# Side-chain swaps in an antibody Fv directed at ribonuclease PH

The surface that the antibody covers on ribonuclease PH from Actinomycetes combines β-strands, a neighbouring helical face and the loops around them. The target sequence may represent only one domain of the protein. All structures and outcomes here are computed, and none has been confirmed by experiment.

Target sequence: MKRGDVIKKIKKAAKAASLEFEQYELTRHTGIRVGGTSTTISRSSSDMPDVFAETIFKQLESELGKGWWRS

Starting Fv: VH: EVQLVESGGGLVQPGGSLRLSCAASGFTLSNSGIHWVRQAPGKGLEWVAYIDLYIGSKSYADSVKGRFTISADTSKNTAYLQMNSLRAEDTAVYYCARAITYPIGGGGYIILDYMGYWGQGTLVTVSS VL: DIQMTQSPSSLSASVGDRVTITCRASQSISSSLAWYQQKPGKAPKLLIYSASTLQSGVPSRFSGSRSGTDFTLTISSLQPEDFATYYCQQHYKSVKTFGQGTKVEIK

A model of the two together, with the target as the first chain:
Amino acid sequence: MKRGDVIKKIKKAAKAASLEFEQYELTRHTGIRVGGTSTTISRSSSDMPDVFAETIFKQLESELGKGWWRS
Amino acid sequence: EVQLVESGGGLVQPGGSLRLSCAASGFTLSNSGIHWVRQAPGKGLEWVAYIDLYIGSKSYADSVKGRFTISADTSKNTAYLQMNSLRAEDTAVYYCARAITYPIGGGGYIILDYMGYWGQGTLVTVSS
Amino acid sequence: DIQMTQSPSSLSASVGDRVTITCRASQSISSSLAWYQQKPGKAPKLLIYSASTLQSGVPSRFSGSRSGTDFTLTISSLQPEDFATYYCQQHYKSVKTFGQGTKVEIK
């Protein structure tokens, strides 16, 4: 997936769930907070493997729902 | 081997100040999140503050906003709670607790702010 | 703030009983809920996070479930070491709110 599409997908889902969403630009990463979960996305590539994107999405399941990225 | 040790509790007069320390071992504090939680004698748990040391965000309970400051010194692997303008209702055992943290590729982390590991607590008594 | 209402406030049960503790959120919190156990004179211990995920080292007799804004902690067969106070905590907003606690006493 493209890095920008991963971020957009998270932001859209957080808005739909009325969750706090924050984005931070760090030296080598973009930091994302959704409710009680914080994660980072590398800035060094516009593309990421689908398996890596899915790892990030799975960590947001407590906020966004089980399998939320598949609907 | 994850350990959190609180210190700095004691007896203080109303309006006074105290600084609590939370010394971490078995993990690097700079890639983590730390909570403070308190429990007044015979009462339930009350969340106080949280710091995410990776992204730098802080949050506070309304009951302590403007009086308490959460911070950390990563060179000492220690978090702090600066408590000013103390009141009798601040009398409690104060715990620090570590968020659940997972490393991910590229030097990144995922932090879930559930309280996965707790210290033993330090007693603060605010009494005239 | 999100209010978390636990019930019952206390209960007594025998070793081997199935024990159920409930926690209701004042609004939707998705599955962003944790359960903690606290024994007298000790720090709390995380049992369950994300409503139903068992923390490492926690016995399998503990389980968590969600129905809408109602959350349940179940102890399938109560043991003597399960005498404790149990707290839920919402995790959905930056301000974290605990329930009032449920004291479990063994007869």

Numbering is sequential along each chain. Antibody residues carry the label VH or VL, and unlabelled residues belong to the target. At the outset, CDR-H3 runs along the target from Gly36 to Thr40, hydrogen bonding through its backbone. CDR-H2 covers Tyr24 and Leu26, while VL meets the helix at Ser62 and Glu63 and the loop around Leu19. Each round is compared with the incumbent, the best design so far.

## Round 1: asparagine in place of VL Lys93

With asparagine in place of VL Lys93, the Fv is predicted to bind about as strongly as the incumbent. The CDR-L3 lysine only grazes Ser18, and asparagine is similarly peripheral beside Glu20 and Gly35, so the charge seems to matter little. The starting design stays.

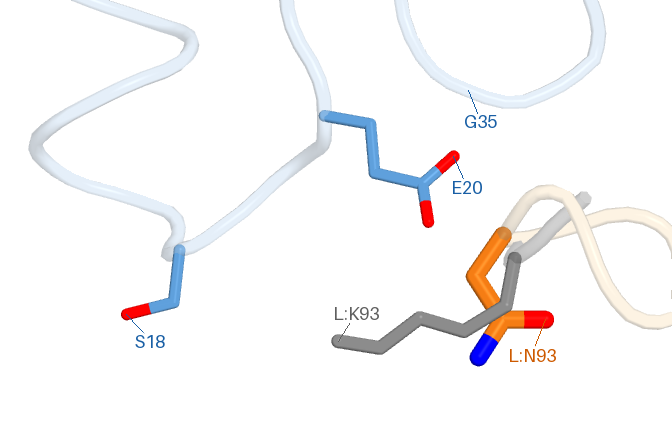
Asparagine in place of VL Lys93 near Ser18, Glu20 and Gly35, with the old side chain gray, the new one orange and target residues blue. Only one of the repeated predictions is pictured each time, with dashes for its possible hydrogen bonds; only those that persist from model to model count as bonds in the text.

## Round 2: glutamine in place of VH Gly107

If glutamine takes the place of VH Gly107, the Fv is expected to bind less strongly. The glycine lies lightly against His29, and the variant cannot be placed reliably on the target. CDR-H3 may need glycine's flexibility or small size here. The swap is dropped.

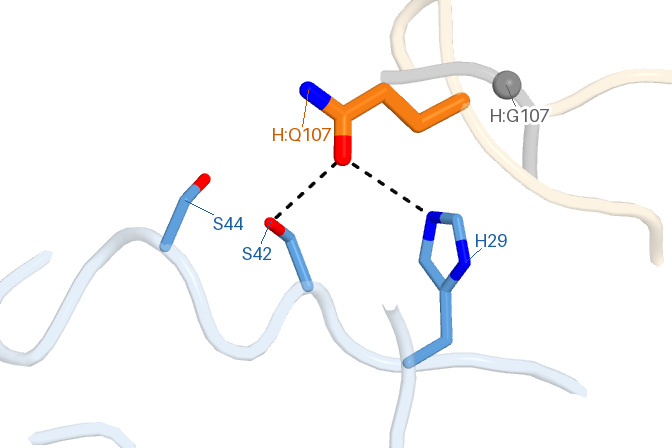
Glutamine in place of VH Gly107, with His29, Ser42 and Ser44.

## Round 3: phenylalanine in place of VH Tyr54

The variant with phenylalanine in place of VH Tyr54 is predicted to bind better. The CDR-H2 tyrosine rests against Leu26 and Thr40, whereas phenylalanine keeps only Thr40, and VH Tyr102 leaves Gln59. These losses do not explain the gain, although removing a hydroxyl could make the ring cheaper to bury. This variant becomes the incumbent.

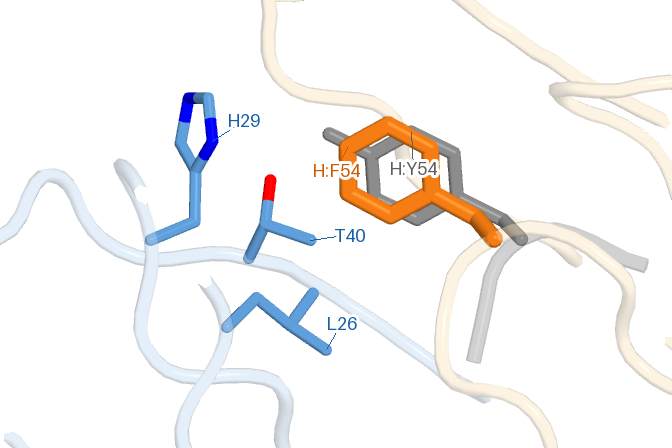
Phenylalanine in place of VH Tyr54, with Leu26, His29 and Thr40.

## Round 4: leucine at VH 106, arginine at VH 108, glutamate at VL 50

Leucine in place of VH Gly106, arginine in place of VH Gly108 and glutamate in place of VL Ser50 together strongly disfavor predicted binding. In the incumbent, the VH Gly106 backbone hydrogen bonds to His29, VH Gly108 skims His29 and Thr40, and VL Ser50 skims Ser62. The variant has no dependable placement. Crowding of CDR-H3 is plausible, but no single swap can be blamed, and all are discarded.

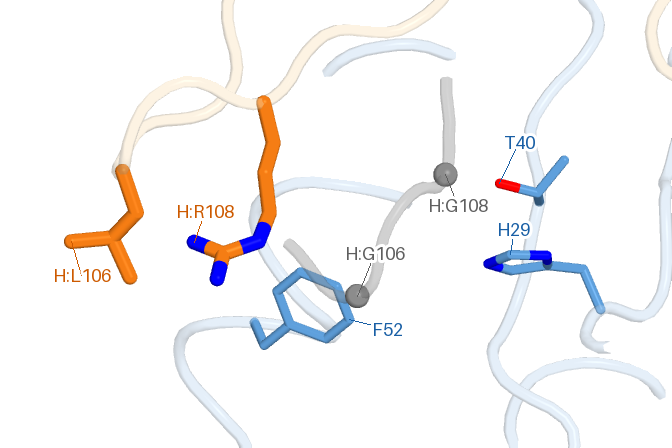
Arginine at VH 108 and leucine at VH 106, laid onto the earlier design's pose, with His29, Thr40 and Phe52.

## Round 5: leucine at VH 111, proline at VH 112, glycine at VL 94

Should leucine replace VH Ile111, proline replace VH Leu112 and glycine replace VL Ser94, predicted recognition deteriorates sharply. The original residues pair backbones with Ser38, lean on Thr37 and hydrogen bond to Glu20, respectively. The variant's position on the target is uncertain. Proline, which lacks an amide hydrogen and restricts the backbone, may disturb the strand pairing, though it is not tested alone. The incumbent stands.

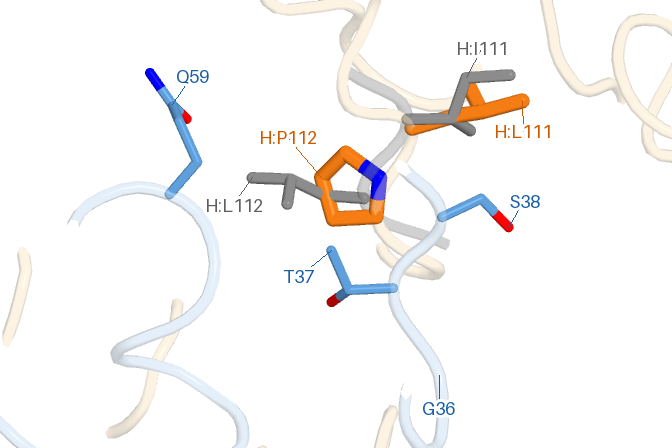
Leucine at VH 111 and proline at VH 112, with Gly36, Thr37, Ser38 and Gln59.

## Round 6: histidine in place of VL Ser32

The form with histidine in place of VL Ser32 is modelled to grip less tightly. This CDR-L1 serine hydrogen bonds to the Ser62 backbone through both its backbone and its hydroxyl. Histidine instead reaches Leu19 and bonds to Glu63. Other contacts shift, and the backbone bond from VH Tyr109 to Thr40 disappears, suggesting that the ring nudges the Fv out of position. Serine is retained.

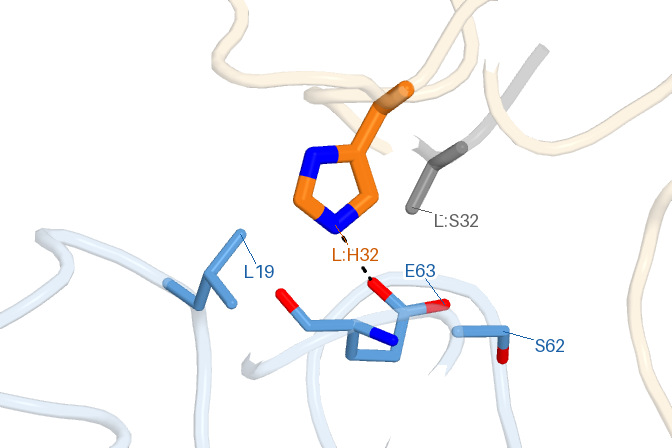
Histidine in place of VL Ser32, with Leu19, Ser62 and Glu63.

## Round 7: methionine in place of VH Leu112

With methionine in place of VH Leu112, the Fv is predicted to bind more weakly. Leucine sits firmly against Thr37, while methionine merely brushes Gly36 and Thr37, and VH Ile55 loses contact with Gly31. A compact, branched side chain probably fills this spot better than a flexible one. Leucine stays.

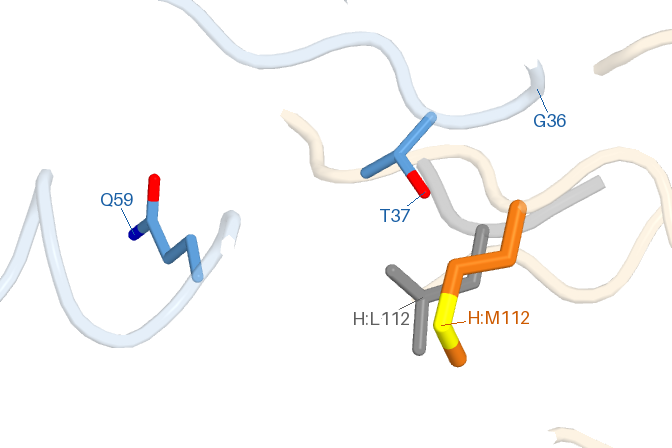
Methionine in place of VH Leu112, with Gly36, Thr37 and Gln59.

## Round 8: proline at VH 106, leucine at VH 110 and VL 96

If proline replaces VH Gly106 and leucine replaces both VH Ile110 and VL Lys96, the Fv is expected to bind far less strongly. Beforehand, the glycine bonds to His29, the isoleucine lies against Thr39 and Gln59, and the CDR-L3 lysine grazes Gly36. No trustworthy complex emerges afterwards. Proline could distort the loop at His29, but this round cannot separate the swaps, and the set is rejected.

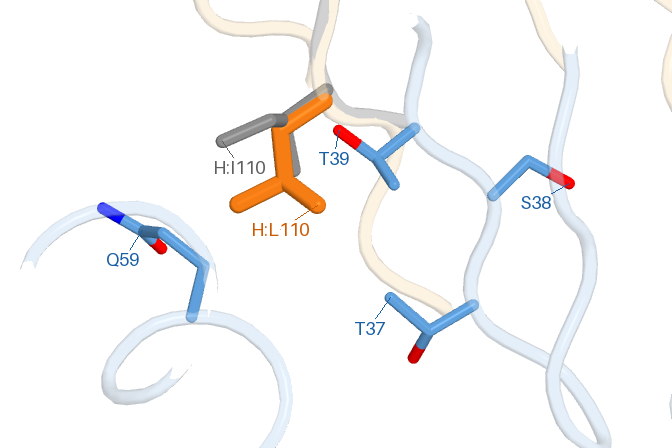
Leucine in place of VH Ile110, with Thr37, Ser38, Thr39 and Gln59.

## Round 9: valine in place of VH Gly105

The variant with valine in place of VH Gly105 is predicted to bind worse. Glycine just reaches Phe52, whereas valine finds no stable partner. VH Ile104 also leaves Phe52, and VH Ile55 leaves Gly31. A β-branched residue may restrict the loop while offering nothing in return, and it is not kept.

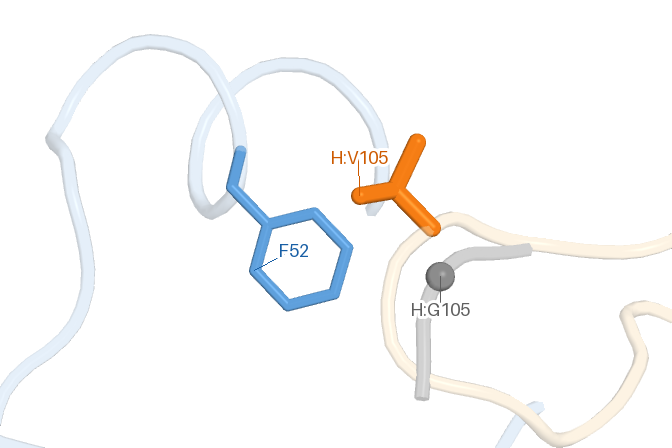
Valine in place of VH Gly105, with Phe52.

## Round 10: glycine in place of VL Ser94

Glycine in place of VL Ser94 has a roughly neutral influence on predicted binding. The hydrogen bonds to Glu20 give way to a glancing contact, and VH Ile104 parts from Phe52. Both interactions appear dispensable, which points to the VH swaps as the likelier trouble in round 5. The incumbent is unchanged.

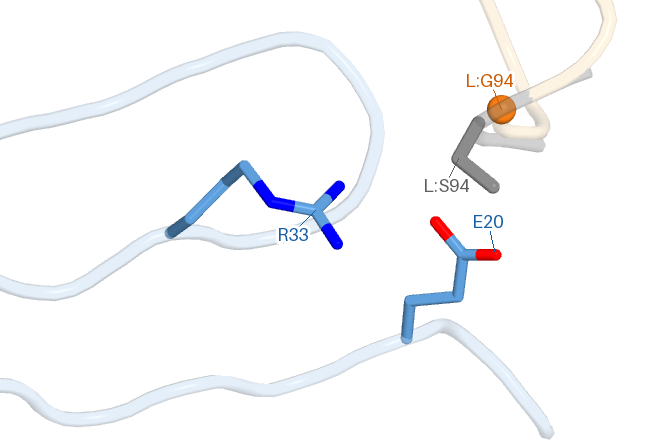
Glycine in place of VL Ser94, with Glu20 and Arg33.

## Round 11: phenylalanine in place of VH Ser57

Should phenylalanine take the place of VH Ser57, recognition is predicted to improve. The CDR-H2 serine hardly reaches Glu22, Tyr24 and Arg33, but the ring lies against all of them. An aromatic face suits tyrosine and arginine neighbours, and filling this space apparently outweighs the contact lost between VH Ile104 and Phe52. This is the new incumbent.

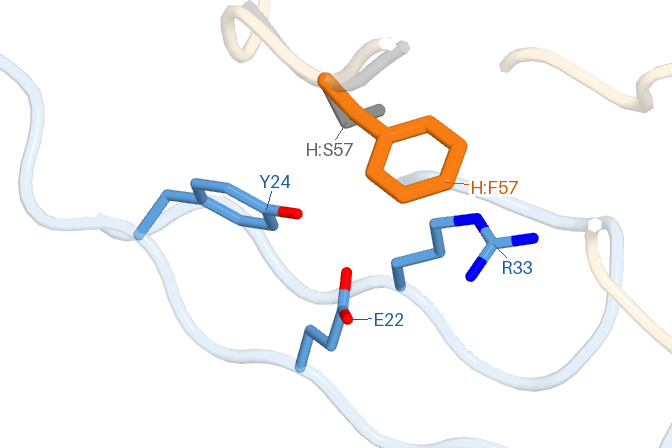
Phenylalanine in place of VH Ser57, with Glu22, Tyr24 and Arg33.

## Round 12: tyrosine in place of VL Ser30

The form with tyrosine in place of VL Ser30 is modelled to grip about as tightly. Serine here only skims Glu63, while tyrosine spreads over Glu63, Leu64 and Gly65, and VH Gly108 gains a backbone bond to His29. The added contacts bring no evident benefit, and the swap is not carried forward.

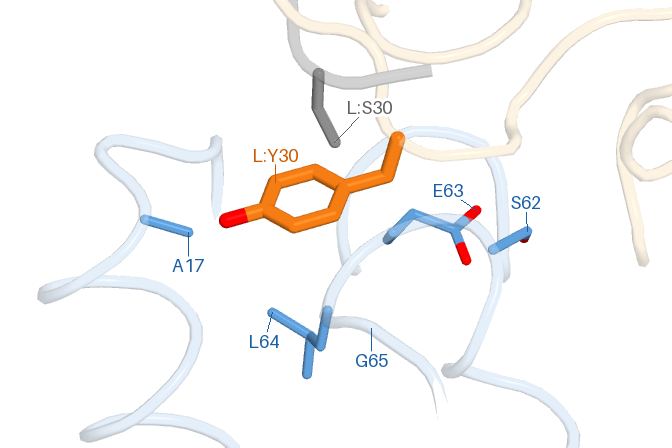
Tyrosine in place of VL Ser30, with Ala17, Ser62, Glu63, Leu64 and Gly65.

## Round 13: leucine in place of VH Ile110

With leucine in place of VH Ile110, the Fv is predicted to bind far more strongly. Isoleucine touches Thr37, Thr39 and Gln59, and leucine keeps only Gln59, so the contacts do not account for the gain. Moving the branch away from the backbone may ease the fit between strand and helix. The variant becomes the incumbent, and its result suggests that the other swaps caused the loss in round 8.

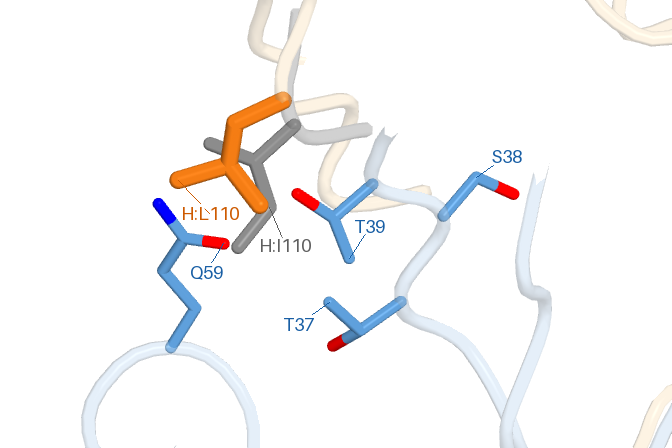
Leucine in place of VH Ile110, with Thr37, Ser38, Thr39 and Gln59.

## Round 14: histidine at VH 108, glutamate at VL 30, leucine at VL 50

If histidine replaces VH Gly108, glutamate replaces VL Ser30 and leucine replaces VL Ser50, the Fv is expected to bind much less strongly. Histidine contacts His29 and Thr40 through Ser42, and hydrogen bonds to Thr40, but the backbone bonds from VH 106 and 108 to His29 vanish. Glutamate gives up serine's bond to Ser62 and sits against the like-charged Glu63. Leucine, like the serine before it, only grazes Ser62. Loop displacement and charge repulsion may both contribute, and none of the swaps is kept.

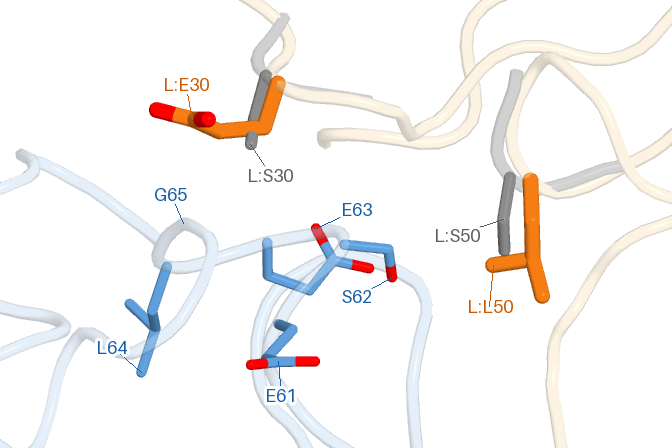
Glutamate at VL 30 and leucine at VL 50, with the target from Glu61 to Gly65.

## Round 15: serine at VH 105, methionine at VH 106, arginine at VL 91

The variant with serine in place of VH Gly105, methionine in place of VH Gly106 and arginine in place of VL His91 is predicted to bind better. Serine brushes Phe52, where glycine had no steady partner. Methionine preserves the backbone bond to His29 and adds contact with Ser42. In CDR-L3, histidine pairs backbones with Gly36, while arginine bonds to the Gly36 backbone and Thr37 and forms a salt bridge with Glu63.

Elsewhere, VH Ile104 meets Gln59 and VL Tyr92 bonds to Ser18. The salt bridge from VH Asp113 to Arg33 is lost, as are the contacts of VH Phe57 with Glu22 and VL Ser30 with Ser62. Charge pairing at Glu63 is an attractive explanation, but the credit belongs to the set, which is carried forward whole.

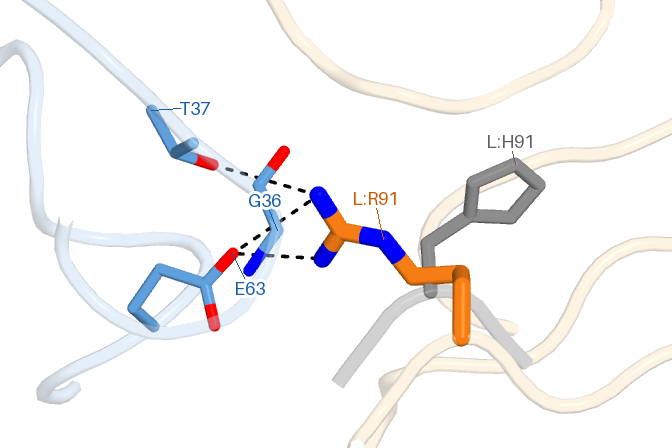
Arginine in place of VL His91, with Gly36, Thr37 and Glu63.

## The resulting Fv

The round 15 design is the best overall. It carries VH Phe54, Phe57, Ser105, Met106 and Leu110 with VL Arg91, has a confidently modelled interface, and is predicted to bind far better than the starting Fv.

Final Fv: VH: EVQLVESGGGLVQPGGSLRLSCAASGFTLSNSGIHWVRQAPGKGLEWVAYIDLFIGFKSYADSVKGRFTISADTSKNTAYLQMNSLRAEDTAVYYCARAITYPISMGGYLILDYMGYWGQGTLVTVSS VL: DIQMTQSPSSLSASVGDRVTITCRASQSISSSLAWYQQKPGKAPKLLIYSASTLQSGVPSRFSGSRSGTDFTLTISSLQPEDFATYYCQQRYKSVKTFGQGTKVEIK

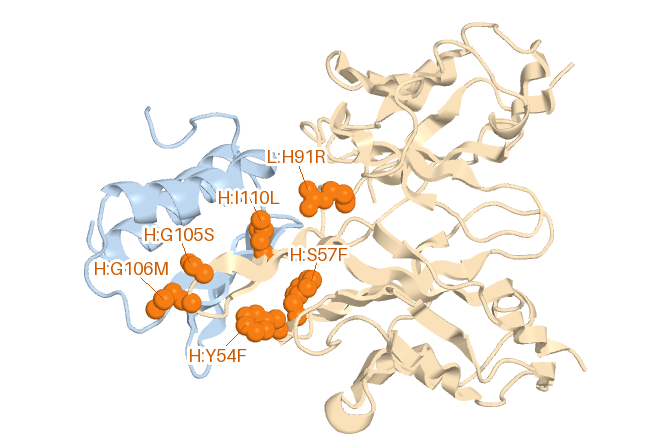
The final complex, with the target pale blue, the binder pale orange and side chains that differ from the start as orange spheres.

## What the predictions favor on this target

The predictions favor a CDR-H3 whose backbone follows the target strand, with VH Tyr109, Ile111 and Asp113 bonding to Thr40, Ser38 and Gly36, and VH 106 to His29. Leucine is preferred at VH 110 against Gln59 and at VH 112 against Thr37. In CDR-H2, phenylalanine suits VH 54 over Leu26 and Thr40 and VH 57 over Tyr24 and Arg33, while VH Asp52 maintains a hydrogen bond to Ser38. On the VL side, the small Ser32 is preferred to histidine. VL Arg91 facing Glu63 is favored in company with VH Ser105 and Met106, whereas VL 30, 93 and 94 tolerate some change.

The predictions argue against valine at VH 105, glutamine at VH 107 and methionine at VH 112. On the weaker evidence of combined swaps, they also discourage proline at VH 106 or 112, bulky residues at VH 108 and added negative charge near Glu63.